An antibody Fv against a Brevundimonas DUF4262 domain-containing protein

Target sequence: MQQAETAYEQKILDGVVEHGWWCTSVHDPRGDAPAFAYSIGFTHTLGQPEFIIFGLPGQLMHGVLWNVFRALKAGKRPEDGQRWSGLLDDYDCEIRRVHPSNVTPEYLNSAIWFHGAPEGQAQPLAVYQIVWPSLDNQFPWDDACPQSVRDAQPPLYLAAAH

Starting heavy and light variable domains: VH: QVQLVQSGAELKKPGASVKLSCKASGYNLPRLLISWVKQATGQGLEWIGEIVLYFGQKYYNEKFKGRATLTADKSTSTAYMELRSLRSEDSAVYFCARESEDGFGDIWGTGTTVTVSS VL: DIQMTQSPSSLSASVGDRVTITCKASDHVSDYLAWYQQKPGQAPRLLISGASNLYTGVPSRFSGSGTGKDYTLTISSLQPEDFATYYCQQNYGYPITFGGGTKVEIK

Co-folded model of the target and the binder:
């Protein structure tokens, strides 16, 4: 594992040792951007990608990421476009591979730090976004999806606009 | 300007049921999570459960599972907690609280007093 | 279940004193820890979230610290309006649990 240079980095390391992973939660204090949470340590503990989720209450996002951890530990393997049951009680989510242009400190700062392993070689960090639907099971790419559901979930599976 | 308005005091007999309400105003529905907390007179705080109004996702304290039911009316942004088979030890103030972006109760209702007397 | 052990259960202090209240979790809660103040007849008031983040409008004499299982609320200079009961809460795991409370009385 990486060496910590800050108190927060040490907390991440301790959490990965104790629980197998760490959940980083991010919110905009102005409320202009949706809150999100992402996993750190799925790569180390399970040999699996990290996951990011947007726009839900922090407790629910934490619980969804726990459900992902348990599914991966039980042998489930992610592929882009899969529909996963069991993350939410009554709704399937779709997991989408995060486009490399969005694997940035803006979204994944501490996961990038943790993945930045031994000197001389940086492996691409694999990340999936968990995308939740509207109450009518419309996903952000569906024409009938409410704008509020789209606005809550930045589409990190698309190339970043520059 | 965000407020949680709770229903009024209840006087019940043992064996009855009570349904308490908690109406939220000014919320983004996908982010609204309402917790329910019991406090008997002179006692500490005890978490009953919580509901995410958008999805109806529910979590219960096992102590109350089987007697407590959490529901929501999404059209009115109202959460409900029903407690069945009331006993004298259910006499308490019942608070609802919404979670902040950090996941902690930053907005609380003023509580609903439930009195169960034989 | 993650049990929260809060100490002391009560204390008496003078205005101007530094007060510390501790909360020990039975398992690591990874900073999923809040502190609340409650006065008689009122709902709890959030003071600290995420172990150390001062909530908006809370006086700067309140601070939170700690990591893992061990967390502390500090009131750097006790004021008359700080007479209340204080609770810690974890929301790392279900069921969500509170500490037993610390009643702060002014001498």

The site on this DUF4262 protein had two neighboring regions. The heavy chain mainly faced a hydrophobic patch around target Leu56, Pro57, Leu60, Leu88, Tyr91, Trp132 and Leu135. The light chain faced a more polar surface around target Lys11, Glu18, His19, Gln59 and His62.

All structures and binding outcomes here were computed, not measured. Numbering runs sequentially along each chain, and binder residues are labelled heavy or light. Each step edited the best design so far, called the current lead.

Step 1. The light Asp31Ile variant was predicted to bind far more weakly than the starting design. In CDR-L1, light Asp31 had rested against target Lys11 and formed a salt bridge with it. Isoleucine cannot pair with a charge, and the variant could not be placed reliably on the target, suggesting that this bridge helped anchor the light chain.

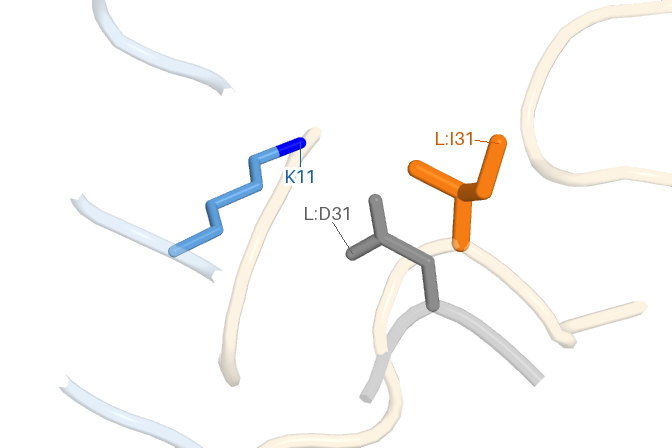
Light Asp31Ile beside target Lys11, with the old side chain gray, the new one orange and target residues blue. Each close-up shows one of several predicted models, with close polar atoms joined by dashes; a bond that most other predictions lack is treated as absent in the text.

Step 2. Heavy Lys58Tyr, light Tyr32Val and light Asn91Gln together seemed to hurt predicted binding badly. Light Tyr32 had lain against target His62, light Asn91 had hydrogen-bonded to target Gln59, and heavy Lys58 had only grazed target Asp89. Shortening one side chain and lengthening another could have spoiled the light chain's fit, but no dependable pose emerged to show this.

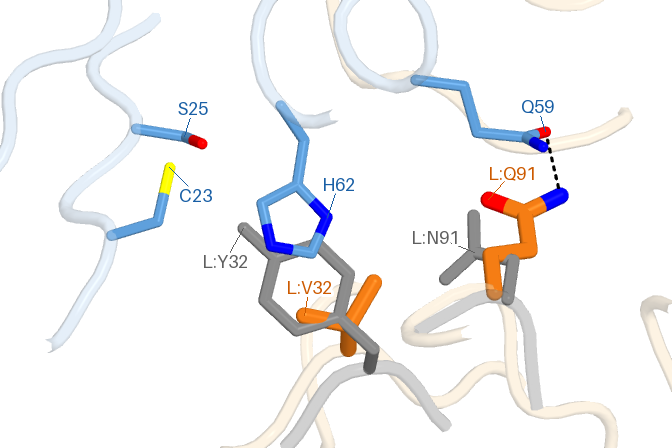
Light Asn91Gln and Tyr32Val near target Gln59 and His62.

Step 3. For heavy Gly103Asp with light Asn91His, the predicted outcome was a large improvement, and both edits were carried forward. Light His91 kept the hydrogen bonds to target Gln59, while heavy Asp103, in CDR-H3, made no lasting contact. Elsewhere, heavy Arg31 settled against target Leu56 and Trp132. Replacing a flexible glycine may have steadied the loop, but neither edit was tested alone.

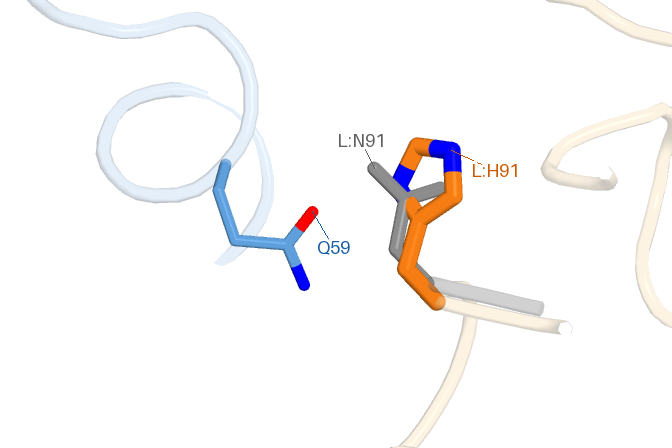
Light Asn91His beside target Gln59.

Step 4. Heavy Phe55Tyr with heavy Glu101Asp was predicted to be detrimental relative to the current lead. In CDR-H2, heavy Tyr55 kept phenylalanine's contacts with target Leu56, Leu88, Tyr91 and Trp132, reached target Leu135, and hydrogen-bonded to the backbone of target Pro133. However, heavy Arg31 and Tyr54 both lost target Trp132, and the shorter heavy Asp101 loosened its contact with target Ala35. A new hydrogen bond did not guarantee a better interface.

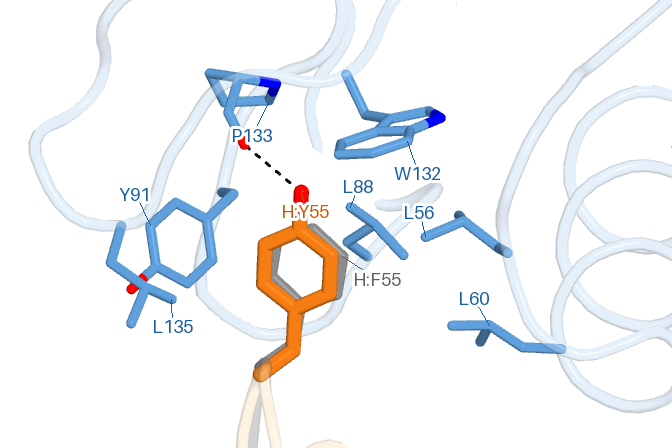
Heavy Phe55Tyr among target Leu56, Leu88, Tyr91, Trp132, Pro133 and Leu135.

Step 5. The heavy Glu99Lys variant was a much weaker predicted binder than the current lead. Both side chains only brushed target Gln59, so the contacts did not explain the loss. Reversing the charge may have disturbed CDR-H3 or its fit against the nearby target backbone.

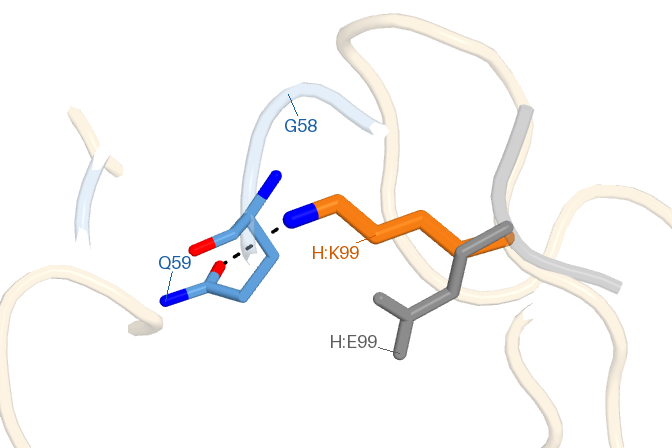
Heavy Glu99Lys near target Gly58 and Gln59.

Step 6. Heavy Tyr54Trp with light Tyr92Arg appeared to damage predicted binding severely, leaving no trustworthy pose. Heavy Tyr54 had touched target Trp132 and Leu135, while light Tyr92 had nestled against target His19, His62 and Trp66. Tryptophan may have been too bulky, or arginine a poor substitute for a ring among aromatic neighbors.

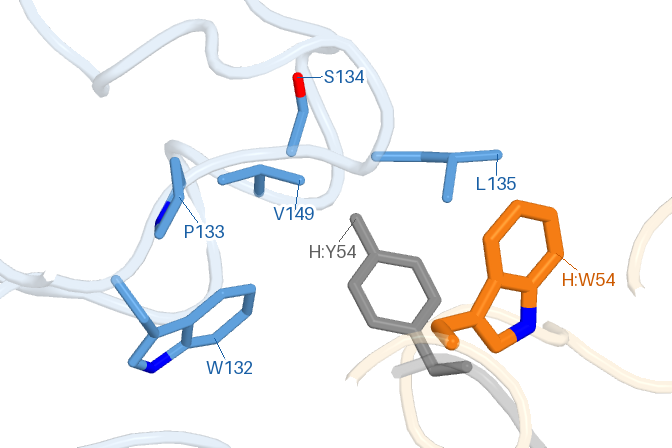
Heavy Tyr54Trp near target Trp132, Pro133 and Leu135.

Step 7. With heavy Phe55Leu and heavy Phe104Tyr, the computed outcome was a loss. Heavy Leu55 kept target Trp132 but gave up target Leu56, Leu88 and Tyr91, and the binder shifted. Heavy Tyr104 gained closer contact with target Gln59. Leucine, although hydrophobic, probably could not span the patch as the ring had.

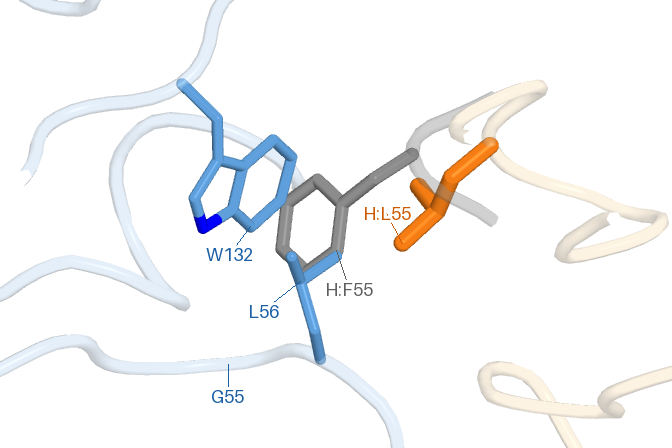
Heavy Phe55Leu near target Leu56 and Trp132, with the old binder laid onto the new pose.

Step 8. Heavy Phe104Tyr, light Asp31Ser and light Tyr94Leu were together expected to be highly detrimental to binding. Heavy Phe104 and light Tyr94 had only skimmed target Gln59, whereas light Asp31 had supplied the salt bridge to target Lys11. The pose became uncertain. Losing that charge was a plausible cause, given step 1, though it was not isolated here.

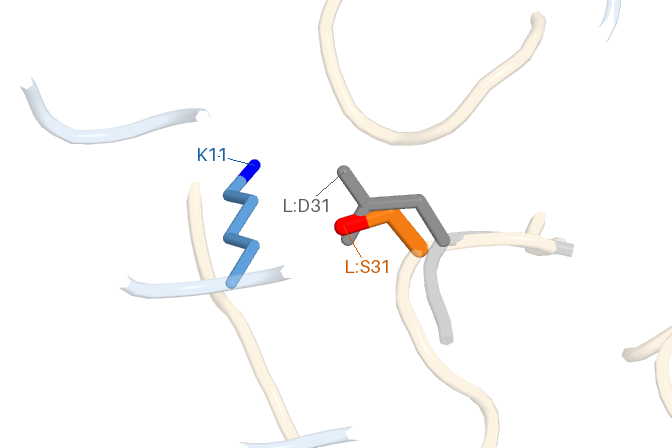
Light Asp31Ser beside target Lys11, with the variant laid onto the earlier design's pose.

Step 9. The heavy Pro30Leu variant was predicted to bind more strongly and became the current lead. In CDR-H1, proline had made no stable contact, but leucine reached target Trp132 and Ser148. Heavy Phe55 also gained target Leu135, while heavy Arg31 and Tyr54 let go of target Trp132. In this design, leucine apparently covered the edge of the hydrophobic patch better.

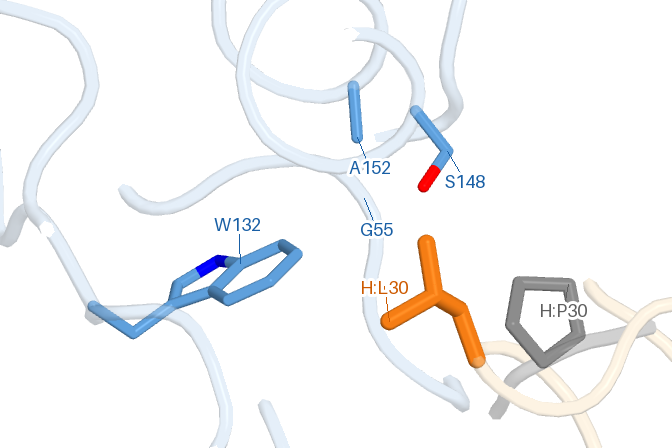
Heavy Pro30Leu near target Trp132 and Ser148.

Step 10. Light Asp31Ser with light Tyr32Leu seemed to hurt modelled binding greatly. Light Ser31 hydrogen-bonded to target Lys11 but could not form a salt bridge, and light Leu32 hardly reached target His62. Heavy Glu99 also lost a hydrogen bond to the backbone of target Gly58. Both edited positions had loosened their hold, so either could have contributed.

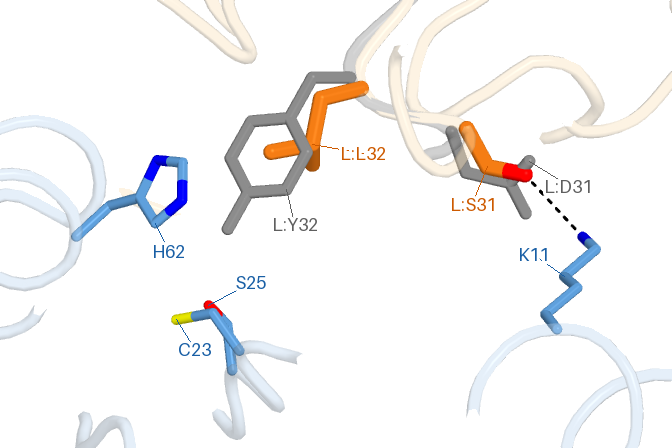
Light Asp31Ser and Tyr32Leu near target Lys11 and His62.

Step 11. For heavy Tyr54Arg, heavy Phe55Tyr and light Tyr32Leu, the predicted outcome was a large loss. The binder shifted, and heavy Arg54 gave up target Leu135. Heavy Tyr55 kept target Trp132 but left the rest of its patch for target Ser148 and Val149. Heavy Leu30 lost its contacts, and light Leu32 again fell short of target His62.

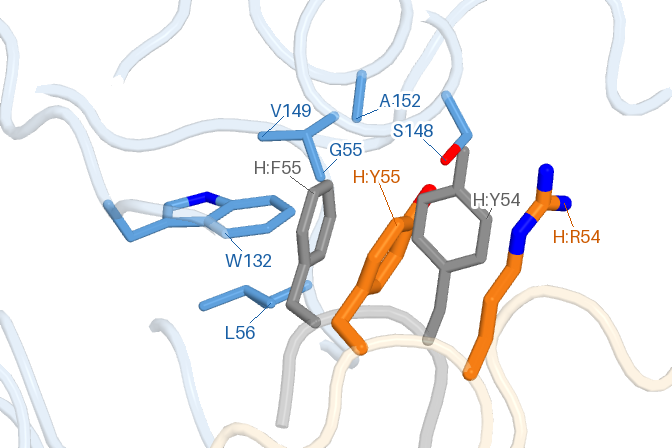
Heavy Phe55Tyr and Tyr54Arg near target Trp132, Ser148 and Val149, with the old binder laid onto the new pose.

Step 12. Heavy Asp106Met, light Tyr32Arg and light His91Asn were together predicted to benefit binding, and all entered the current lead. Light Arg32 kept contact with target His62, perhaps because it had the reach that leucine lacked. The restored light Asn91 lay against target Gln59 and kept the backbone hydrogen bond. Heavy position 106 had no steady contact before or after, but heavy Tyr54 gained a hydrogen bond to the backbone of target Leu135. No single edit could be credited.

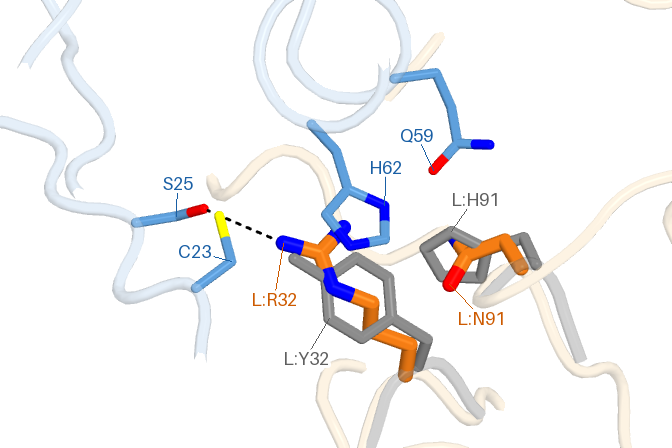
Light Tyr32Arg and His91Asn near target His62 and Gln59.

Step 13. The light Asn91Ser variant was about equal to the current lead in predicted binding and was not kept. Serine lost the packing against target Gln59 but retained the backbone hydrogen bond, which needs no particular side chain.

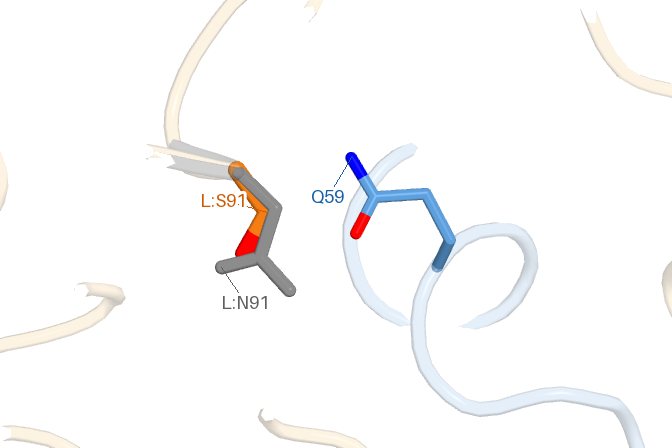
Light Asn91Ser beside target Gln59.

Step 14. Heavy Leu30Pro with light Tyr94Phe seemed neutral for predicted binding, so the current lead stood. This time heavy Pro30 touched target Trp132, as did heavy Tyr54, though the contact with target Ser148 was lost. Light Phe94 remained peripheral, and light Asn91 let go of target Gln59. Leucine's earlier advantage may therefore have depended on the surrounding design.

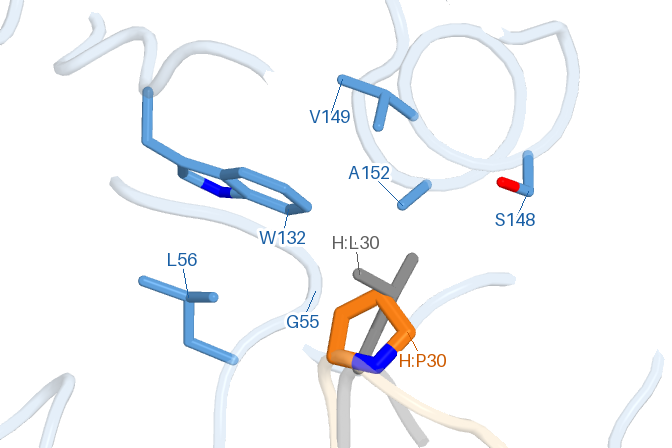
Heavy Leu30Pro near target Trp132 and Ser148.

Step 15. With heavy Leu30Val, heavy Asp103Leu and light Tyr94Phe, the computed outcome was essentially no change, and none was kept. Heavy Val30 held target Trp132 but not Ser148. Heavy Leu103 added target Ala35 to its contact with target Gly58, and light Phe94 met target Gln59. An acid at heavy position 103 appeared dispensable in this combination.

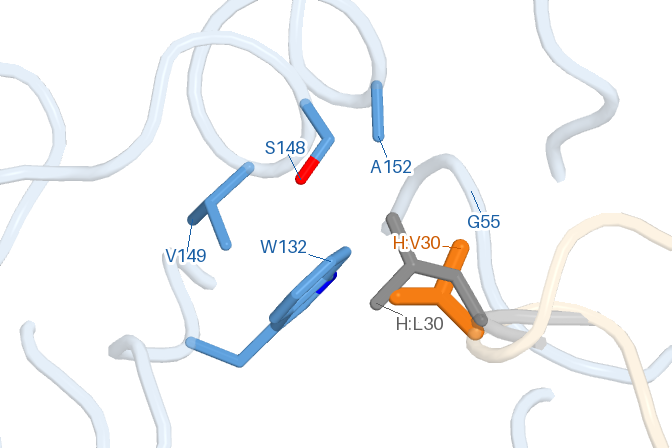
Heavy Leu30Val near target Trp132 and Ser148.

Step 16. Heavy Leu30Phe with heavy Val52Ala was predicted to be neutral, leaving the current lead in place. The larger heavy Phe30 additionally reached target Val149 and Ala152, while the smaller heavy Ala52 drew back from target Pro57 and Leu60. These effects may have cancelled, or both may have been minor.

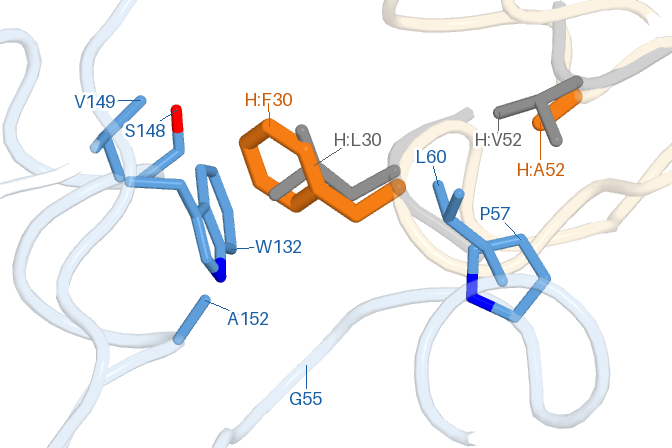
Heavy Leu30Phe and Val52Ala near target Pro57, Leu60, Trp132, Val149 and Ala152.

Step 17. The heavy Tyr59Gln variant was much like the current lead in predicted binding and was not adopted. Tyrosine had only grazed target Leu60, so glutamine had little contact to lose. Light His28 also lost a hydrogen bond to target Glu18, without evident cost.

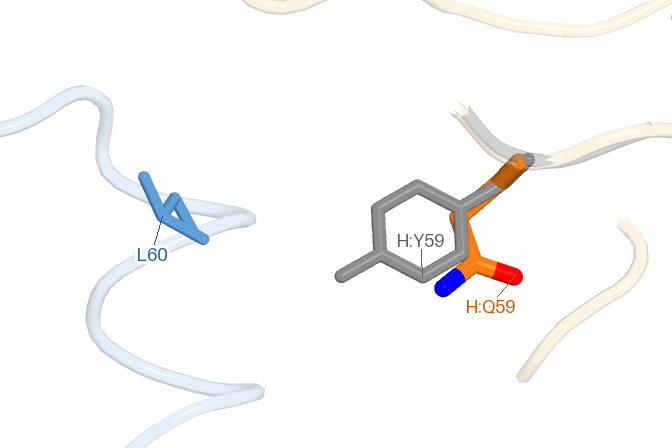
Heavy Tyr59Gln near target Leu60.

The best design came from step 12 and was predicted to bind far better than the start, with a confidently modelled interface. It carried heavy Pro30Leu, Gly103Asp and Asp106Met, plus light Tyr32Arg.

Final sequences: VH: QVQLVQSGAELKKPGASVKLSCKASGYNLLRLLISWVKQATGQGLEWIGEIVLYFGQKYYNEKFKGRATLTADKSTSTAYMELRSLRSEDSAVYFCARESEDDFGMIWGTGTTVTVSS VL: DIQMTQSPSSLSASVGDRVTITCKASDHVSDRLAWYQQKPGQAPRLLISGASNLYTGVPSRFSGSGTGKDYTLTISSLQPEDFATYYCQQNYGYPITFGGGTKVEIK

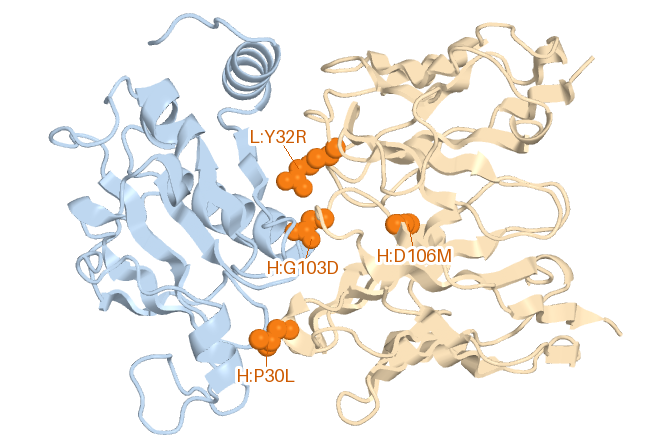
The whole final complex, with the target pale blue, the binder pale orange and side chains that differ from the start as orange spheres.

On the heavy chain, the predictions favored Phe55 spanning the target's hydrophobic patch, Tyr54 beside target Leu135, and a nonpolar residue at position 30 against target Trp132, with some freedom in size. They also favored keeping heavy Glu99 by the backbone of target Gly58 and Gln59.

On the light chain, they favored an acid at position 31 for target Lys11, a long or aromatic side chain at 32 for target His62, and Tyr92 among target His19, His62 and Trp66. Light position 91 accepted asparagine, histidine or serine, each making a backbone hydrogen bond with target Gln59.

The clearest edits to avoid were removing the charge at light 31 and reversing it at heavy 99. The predictions also disfavored short aliphatic residues at light 32 and the replacements tried at heavy 54, heavy 55 and light 92, although those were tested only in combination.